Designing a minibinder for an archaeal isoleucine patch enzyme

The target is an archaeal enzyme of the isoleucine patch superfamily, annotated as a carbonic anhydrase/acetyltransferase. Its site spans strands, loops and a helix, and mixes hydrophobic side chains with polar and charged ones.

Target sequence: MLYPFGDKKPSVPESTFIAETACVIGDVSIGEKSSIWFNSVVRGDRGKIIIGRGCNIQDSAVIHADESNVEIGNGVTIGHGCVMHGCLVKDNALIGMNATILHRAEIGESAIIGAGALVPPGHKIPANSVVFGIPCKHVRTTTEADLQIIKNTLKNYEELTEKYLKMKGKH

The binder has 66 residues and faces the site mainly with its second and third helices.

Starting binder sequence: SPFLESLTPRQRAEYDELMRENVASAYGLRMSVGDMSDEQFERHLKAGYDAVTKDYLAKVAAENAQ

Modelled complex:
């Protein structure tokens, strides 16, 4: 469901899938061929949220702009149950399920945030890094296998997005 | 390996923790992507082991240069 907040309303193209039980509120702009999955909340009521093209925001994710804007680049995967709060996420990053990214944190291009990890406020994760833990620590540099996993996930969600849009368009 | 034998007890404990964290992150990633074969997972684990070792070797070399 898309909700206005004051005179701000979500901008969502036809090629982007929004699940029926997802809530997108206020100053939110989403690019082409992205997807917001079931029970997710994307709330831009205290700041702006920009989500690029080809992103997937999986089930039960929470994205909130709280005085710090949220900027998510292109081809970003936000795993099930993630909490994203006033952060910057660059292209092709993969945020593992149940991770927490706190305000003013920056996630570099093609970085992998391990499942359940916590990225503290203002923390900057370099491009091509794998981090894990609470609080997160550098584990290793990404590999070719990691990059392939990111690409495969994006392709799978692109295909799912097309399928769900066809189902939604049945009237 | 001669590299591992050259580590101090602190360095070895740190390296072993990084290896455990690498394995944990690999299992989490496999669950996140939903369709990874056993063969793909084994290749991913092996590549990750090599990357941890390479990165840690560079860290130790930088420490020794000071």
């Amino acid at each position: 469901m898309l909700y206005p907040f004051g005179d701000k309303k979500p901008s969502v193209p036809e090629s982007t899938f929004i699940a029926e039980t997802a809530c997108v509120i206020g100053d939110v702009s989403i690019g082409e061929k992205s997807s917001i999955w079931f029970n997710s909340v994307v709330r831009g009521d205290r700041g702006k949220i920009i989500i690029g093209r080809g992103c997937n925001i999986q089930d039960s994710a929470v994205i909130h702009a709280d005085e710090s804007n949220v900027e998510i680049g292109n081809g970003v995967t936000i795993g099930h149950g993630c909490v994203m709060h006033g952060c910057l996420v660059k292209d092709n990053a993969l945020i593992g399920m149940n991770a927490t990214i706190l305000h003013r944190a920056e996630i570099g291009e093609s970085a992998i945030i391990g499942a359940g990890a916590l990225v503290p406020p203002g923390h900057k994760i370099p491009a091509n890094s794998v981090v894990f833990g609470i609080p997160c620590k550098h584990v290793r540099t990404t590999t070719e296998a990691d990059l392939q996993i990111i690409k495969n996930t994006l392709k799978n969600y692109e295909e799912l997005t097309e399928k769900y849009l066809k189902m939604k368009g049945k009237h | 390996s001669p590299f591992l034998e050259s580590l101090t007890p602190r360095q070895r404990a740190e390296y072993d923790e990084l290896m455990r964290e690498n394995v944990a992150s690999a299992y989490g990633l496999r669950m996140s992507v939903g369709d990874m074969s056993d063969e793909q997972f084994e290749r991913h684990l092996k590549a990750g082991y090599d990357a941890v070792t390479k990165d840690y070797l560079a860290k130790v070399a930088a420490e020794n240069a000071q």

All structures and outcomes below come from computation, and none has been checked by experiment. Mutations always refer to the binder, and each mutant is built on, and compared with, the best design so far.

Problem: In helix 2, S32 grazes target Q58, G96 and M97, while A47 in helix 3 rests on target T143. What does S32Y+A47N do?

Solution: Predicted binding is about the same, so the starting design stays. Y32 meets target L94 and hydrogen-bonds to the M97 backbone, but N47 only skims T143, and other contacts with target F132 and I149 lapse. Gains and losses may cancel.

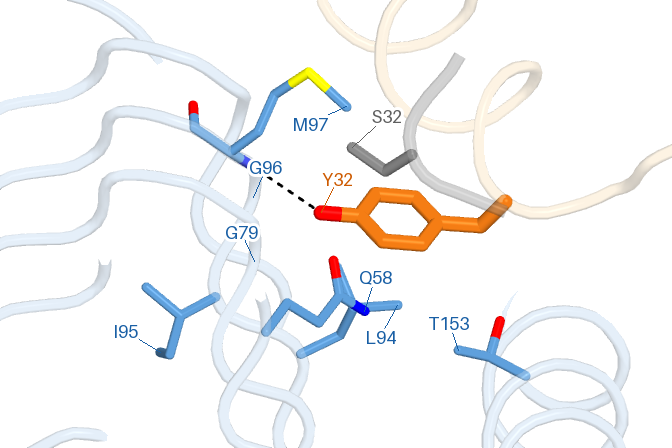
S32Y near target L94 and M97, with the old side chain gray, the new one orange and target residues blue. Only one of the repeated predictions is pictured each time, with dashes for its possible hydrogen bonds; the text follows the consensus of the predictions, so the two can differ.

Problem: S32 has only that light contact, and L57 in helix 3 has no steady partner. How does S32M+L57K fare?

Solution: It is computed to be favorable and becomes the best design so far. M32 lies against target L94, G96 and M97, although V33 loses target I149. Since K57 makes no steady contact, flexible hydrophobic packing by methionine is the likelier cause.

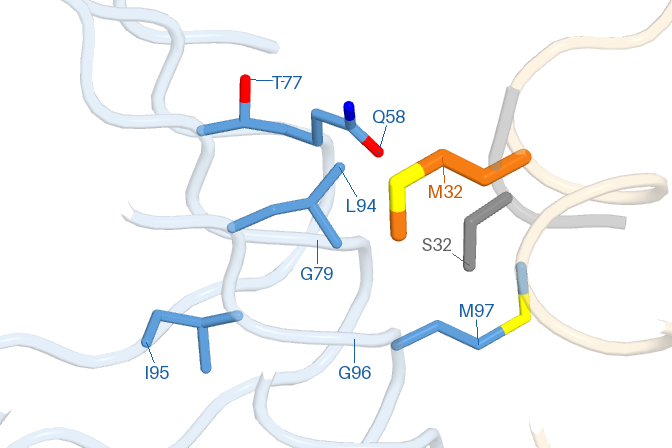
S32M beside target L94, G96 and M97.

Problem: In helix 2, E21 touches target F132 and forms a salt bridge with K137, while N22 hydrogen-bonds to target R140. What follows from E21Y+N22E?

Solution: The pair is computed to be neutral and is not kept. Y21 rests against target F132, K137 and V139, and E22 pairs with R140, so one salt bridge may simply replace another.

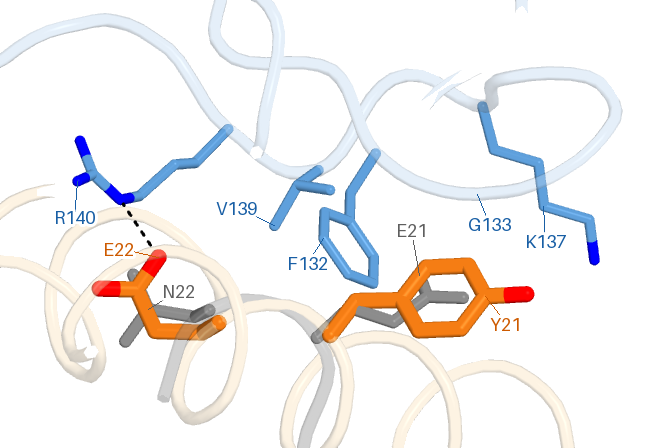
E21Y+N22E with target F132, K137, V139 and R140.

Problem: E17 in helix 2 brushes target K137, the salt-bridge partner of E21. What about E17Y+E21T?

Solution: This mutant is predicted to weaken binding and is set aside. T21 contacts target F132 and V139, while Y17 finds no steady partner. Removing both negative charges near the lysine plausibly explains the cost.

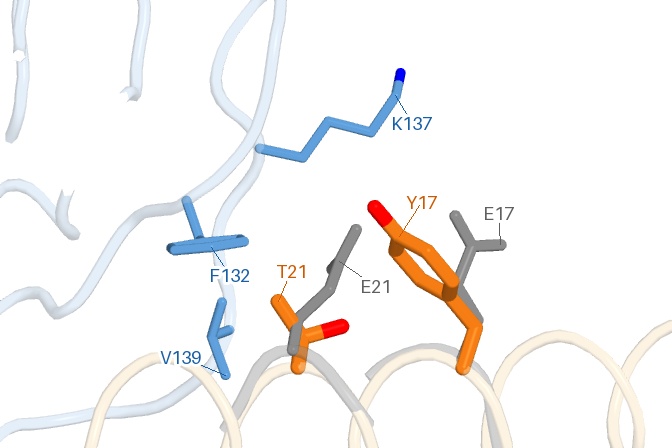
E17Y+E21T with target F132, K137 and V139.

Problem: L18 in helix 2 skims target H138 and V139, and N22 bonds to target R140. What does L18F+N22M bring?

Solution: It is computed to be strongly unfavorable. No reliable bound arrangement emerges, so contacts cannot explain the result, though methionine lacks the amide that bonded to the arginine.

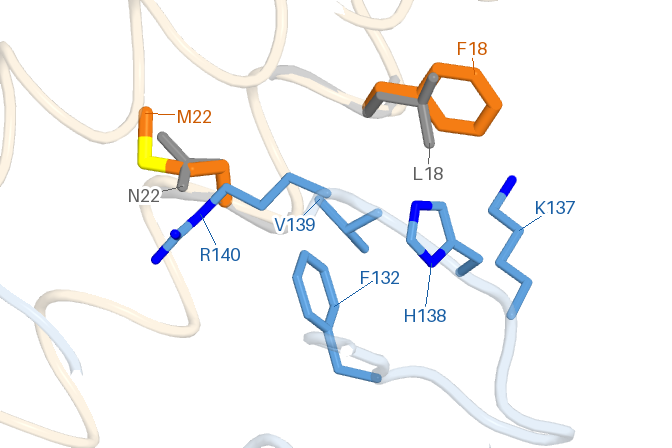
L18F+N22M near target H138, V139 and R140.

Problem: In helix 2, Y27 has no steady contact and M31 just reaches target M97. How does Y27E+M31E compare?

Solution: The pair is predicted to strengthen binding and is carried forward. E31 settles against target M97 and L18 against target V139, while M32 loses target G96. Glutamate may suit these peripheral positions, but the contacts give no clear explanation.

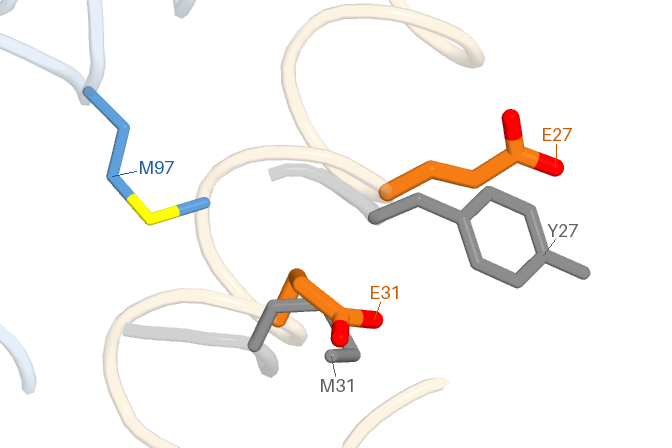
Y27E+M31E with target M97.

Problem: M32 lies on target L94 and M97. In helix 3, D55 hydrogen-bonds to target H138 and T141, including the T141 backbone, and leans on R140. What happens with M32F+D55Y?

Solution: The computed effect is highly unfavorable, and the binder cannot be placed with confidence. Either ring might fit poorly, and tyrosine is unlikely to reproduce aspartate's compact hydrogen bonding.

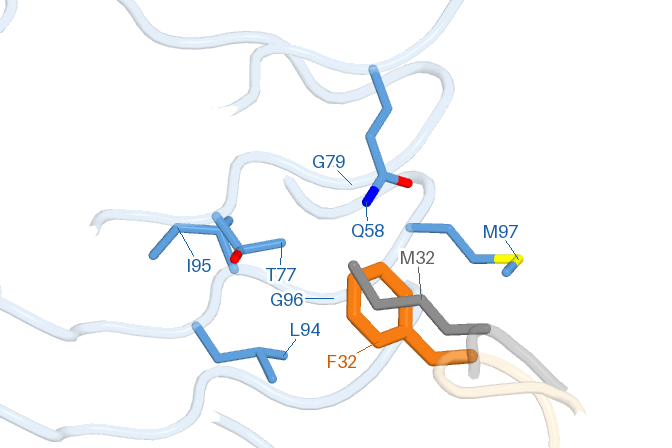
M32F near target L94, G96 and M97.

Problem: M32 covers target L94 and M97, and V52 in helix 3 abuts target R140. What is the effect of M32S+V52I?

Solution: Binding is predicted to weaken sharply. S32 hydrogen-bonds to the target M97 backbone, I52 still meets R140, and E21 loses target F132. Giving up methionine's packing probably contributes, though the larger isoleucine may too.

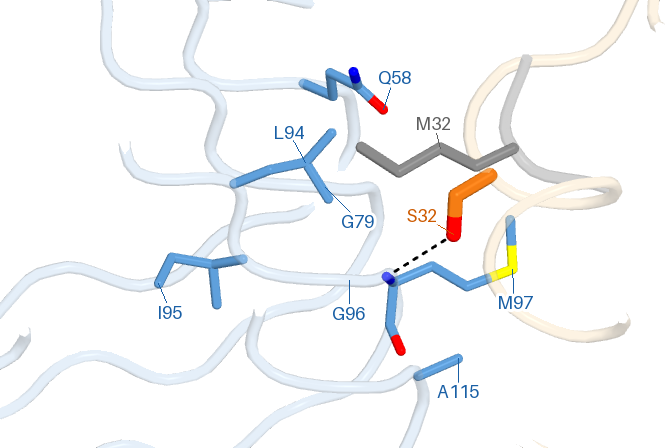
M32S beside target L94 and M97.

Problem: N22 bonds to target R140, and E31 rests on target M97. Where does N22M+E31M lead?

Solution: It is computed to be very unfavorable. M22 contacts target V139 instead, binder L18 and E21 lose that valine, and M31 only grazes M97. Both mutants carrying N22M fare badly, suggesting a need for polarity here, although neither isolates it.

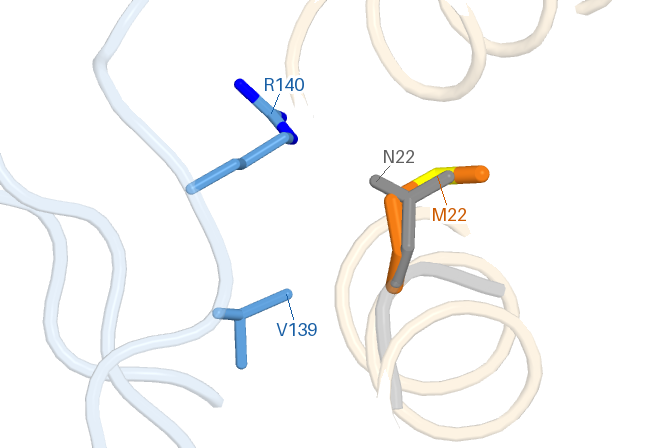
N22M with target V139 and R140.

Problem: L29 in helix 2 spans target L94 and I149, and D55 bonds to target H138 and T141. What does L29A+D55E do?

Solution: The mutant is predicted to weaken binding. E55 preserves the hydrogen bonds, but A29 reaches only I149, and binder H44 loses its hydrogen bond to target D146. Alanine seems too short to bridge the hydrophobic surface.

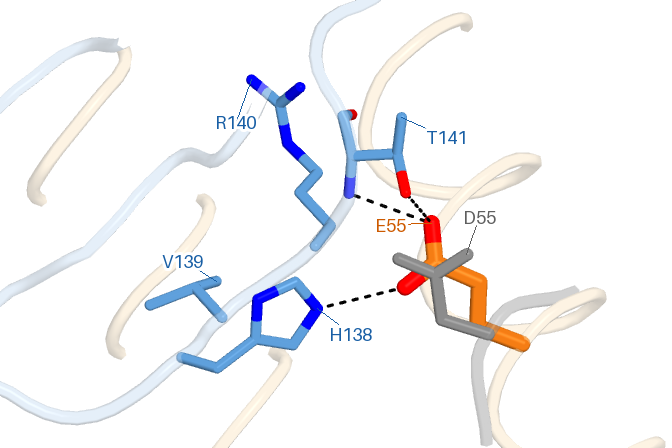
D55E with target H138, R140 and T141.

Problem: G48 in helix 3 lightly touches target R140 and T143, two turns from the hydrogen-bonding D55. How does G48E+D55M fare?

Solution: This pair is computed to be strongly unfavorable, with no dependable model of the complex. Glutamate may crowd the space that glycine leaves, and methionine cannot replace aspartate's polar contacts.

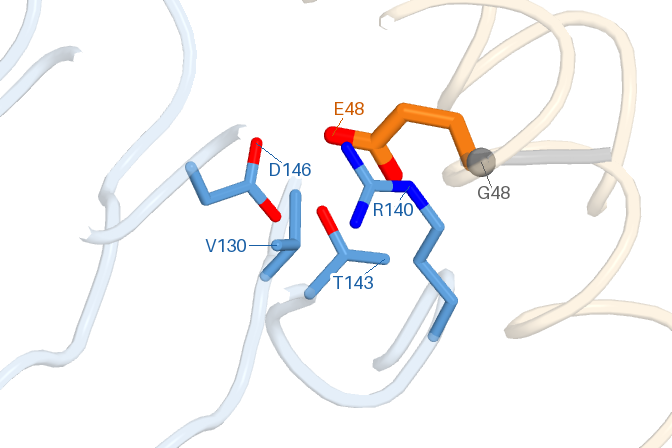
G48E laid onto the earlier design's pose, near target R140, T143 and D146.

Problem: In helix 2, S25 skims target G114, V130 and F132, and V33 skims target I149 and T153. What comes of S25I+V33T?

Solution: It is predicted to strengthen binding greatly and becomes the best design so far. I25 nestles against target V130, F132 and V139, and L29 gains target I112, though M32 loses target M97. T33 stays marginal, so the likely reason is isoleucine covering a hydrophobic patch that serine hardly reaches.

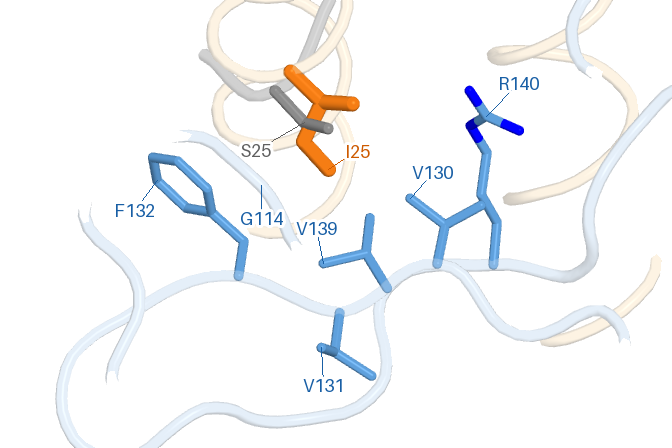
S25I with target V130, F132 and V139.

Problem: E21 contacts target F132, K137 and V139, while D55 engages target H138, R140 and T141. What about E21D+D55E?

Solution: Predicted binding hardly changes, and neither mutation is kept. Both acids retain their partners, and E17 gains contact with target K137. The carboxylate appears to matter more than side-chain length.

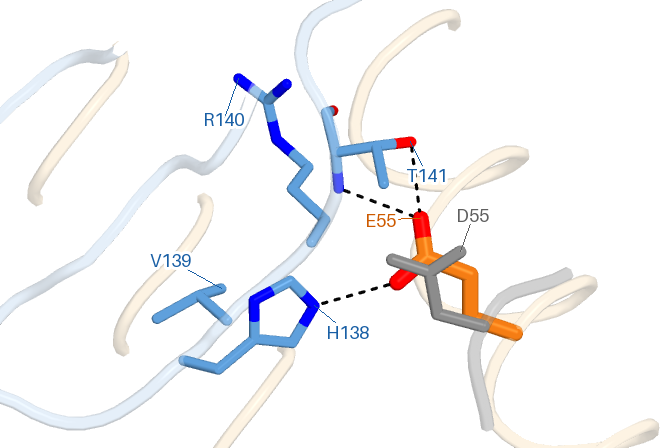
D55E beside target H138, R140 and T141.

Problem: A51 in helix 3 sits against target R140, as does D55, which also bonds to target H138 and T141. What does A51V+D55I do?

Solution: Binding is predicted to weaken markedly. Both new residues touch R140, but the hydrogen bonds vanish. That loss is a likely cause, though valine's bulk may add to it.

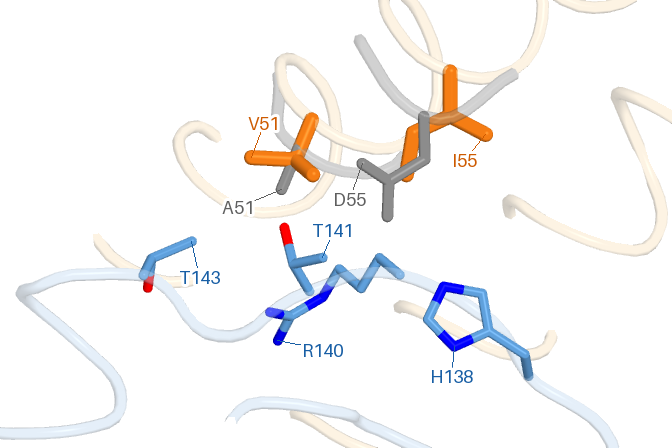
A51V+D55I with target H138, R140 and T141.

Problem: I25 covers target V130, F132 and V139. In helix 3, H44 contacts target A145 and I149 and hydrogen-bonds to D146. How does I25S+H44Y compare?

Solution: It is computed to be unfavorable. Y44 keeps those partners and adds a hydrogen bond to target R140, but S25 retains only F132, and D55 loses its bond to target H138. The lost packing probably outweighs anything tyrosine offers.

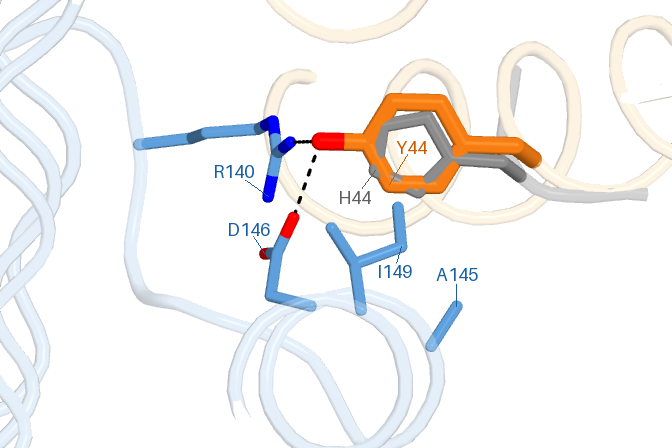
H44Y with target R140, A145, D146 and I149.

Problem: G28 in helix 2 brushes target M97, and D55 bonds to target H138 and T141. What follows from G28W+D55R?

Solution: The pair is predicted to weaken binding severely. W28 spreads over target L94, G96, I112, G114 and A115, while binder L18, A24 and L29 lose contacts. R55 bonds to H138 but no longer to T141. Tryptophan may displace helix 2, and arginine may be repelled by target R140.

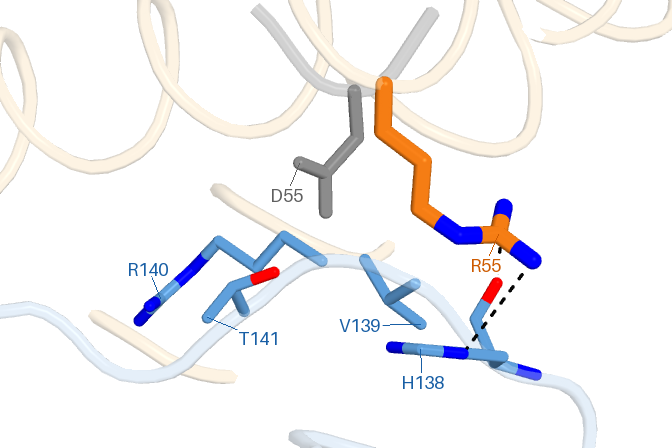
D55R with target H138, R140 and T141.

Problem: E17 grazes target K137, and A51 rests on target R140. What is the effect of E17I+A51L?

Solution: It is computed to be highly unfavorable. I17 still grazes the lysine, and L51 reaches target R140, T141 and T143. These added contacts do not explain the result; crowding by leucine or the lost charge might.

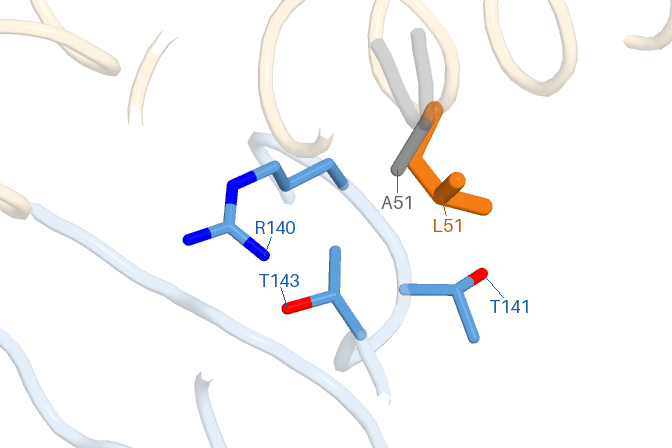
A51L with target R140, T141 and T143.

The best design overall carries S25I+Y27E+M31E+S32M+V33T+L57K and is predicted to bind far more strongly than the start.

Final binder sequence: SPFLESLTPRQRAEYDELMRENVAIAEGLREMTGDMSDEQFERHLKAGYDAVTKDYKAKVAAENAQ

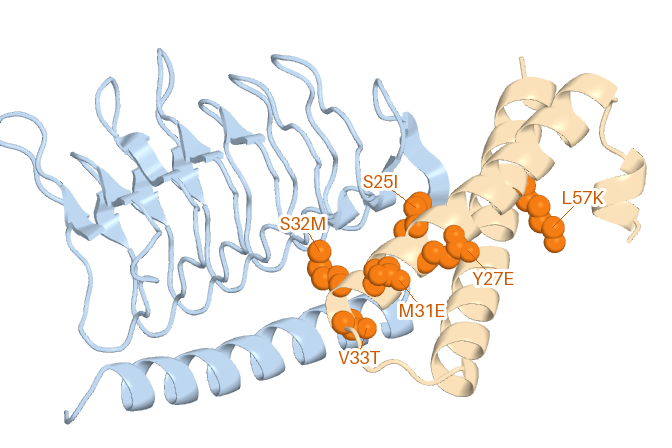
The whole final complex, with the target pale blue, the binder pale orange and side chains that differ from the start as orange spheres.

On helix 2, the predictions favor hydrophobic side chains with enough reach: isoleucine at 25 for target V130, F132 and V139, leucine at 29 for target L94, I112 and I149, and methionine at 32 for the loop around target L94. Binder L18, A24 and M36 extend this packing, and glutamates at 27 and 31 are favored as a pair.

The predictions also favor matched polar partners: an acid at binder position 21 for target K137, a polar residue at 22 for target R140, a hydrogen-bonding residue at 44 for target D146, and aspartate or glutamate at 55 for target H138 and T141. They disfavor shrinking 25, 29 or 32, enlarging 28, 48 or 51, placing methionine at 22, and removing the acid at 55. Because the mutations come in pairs, each preference for a single position remains an inference.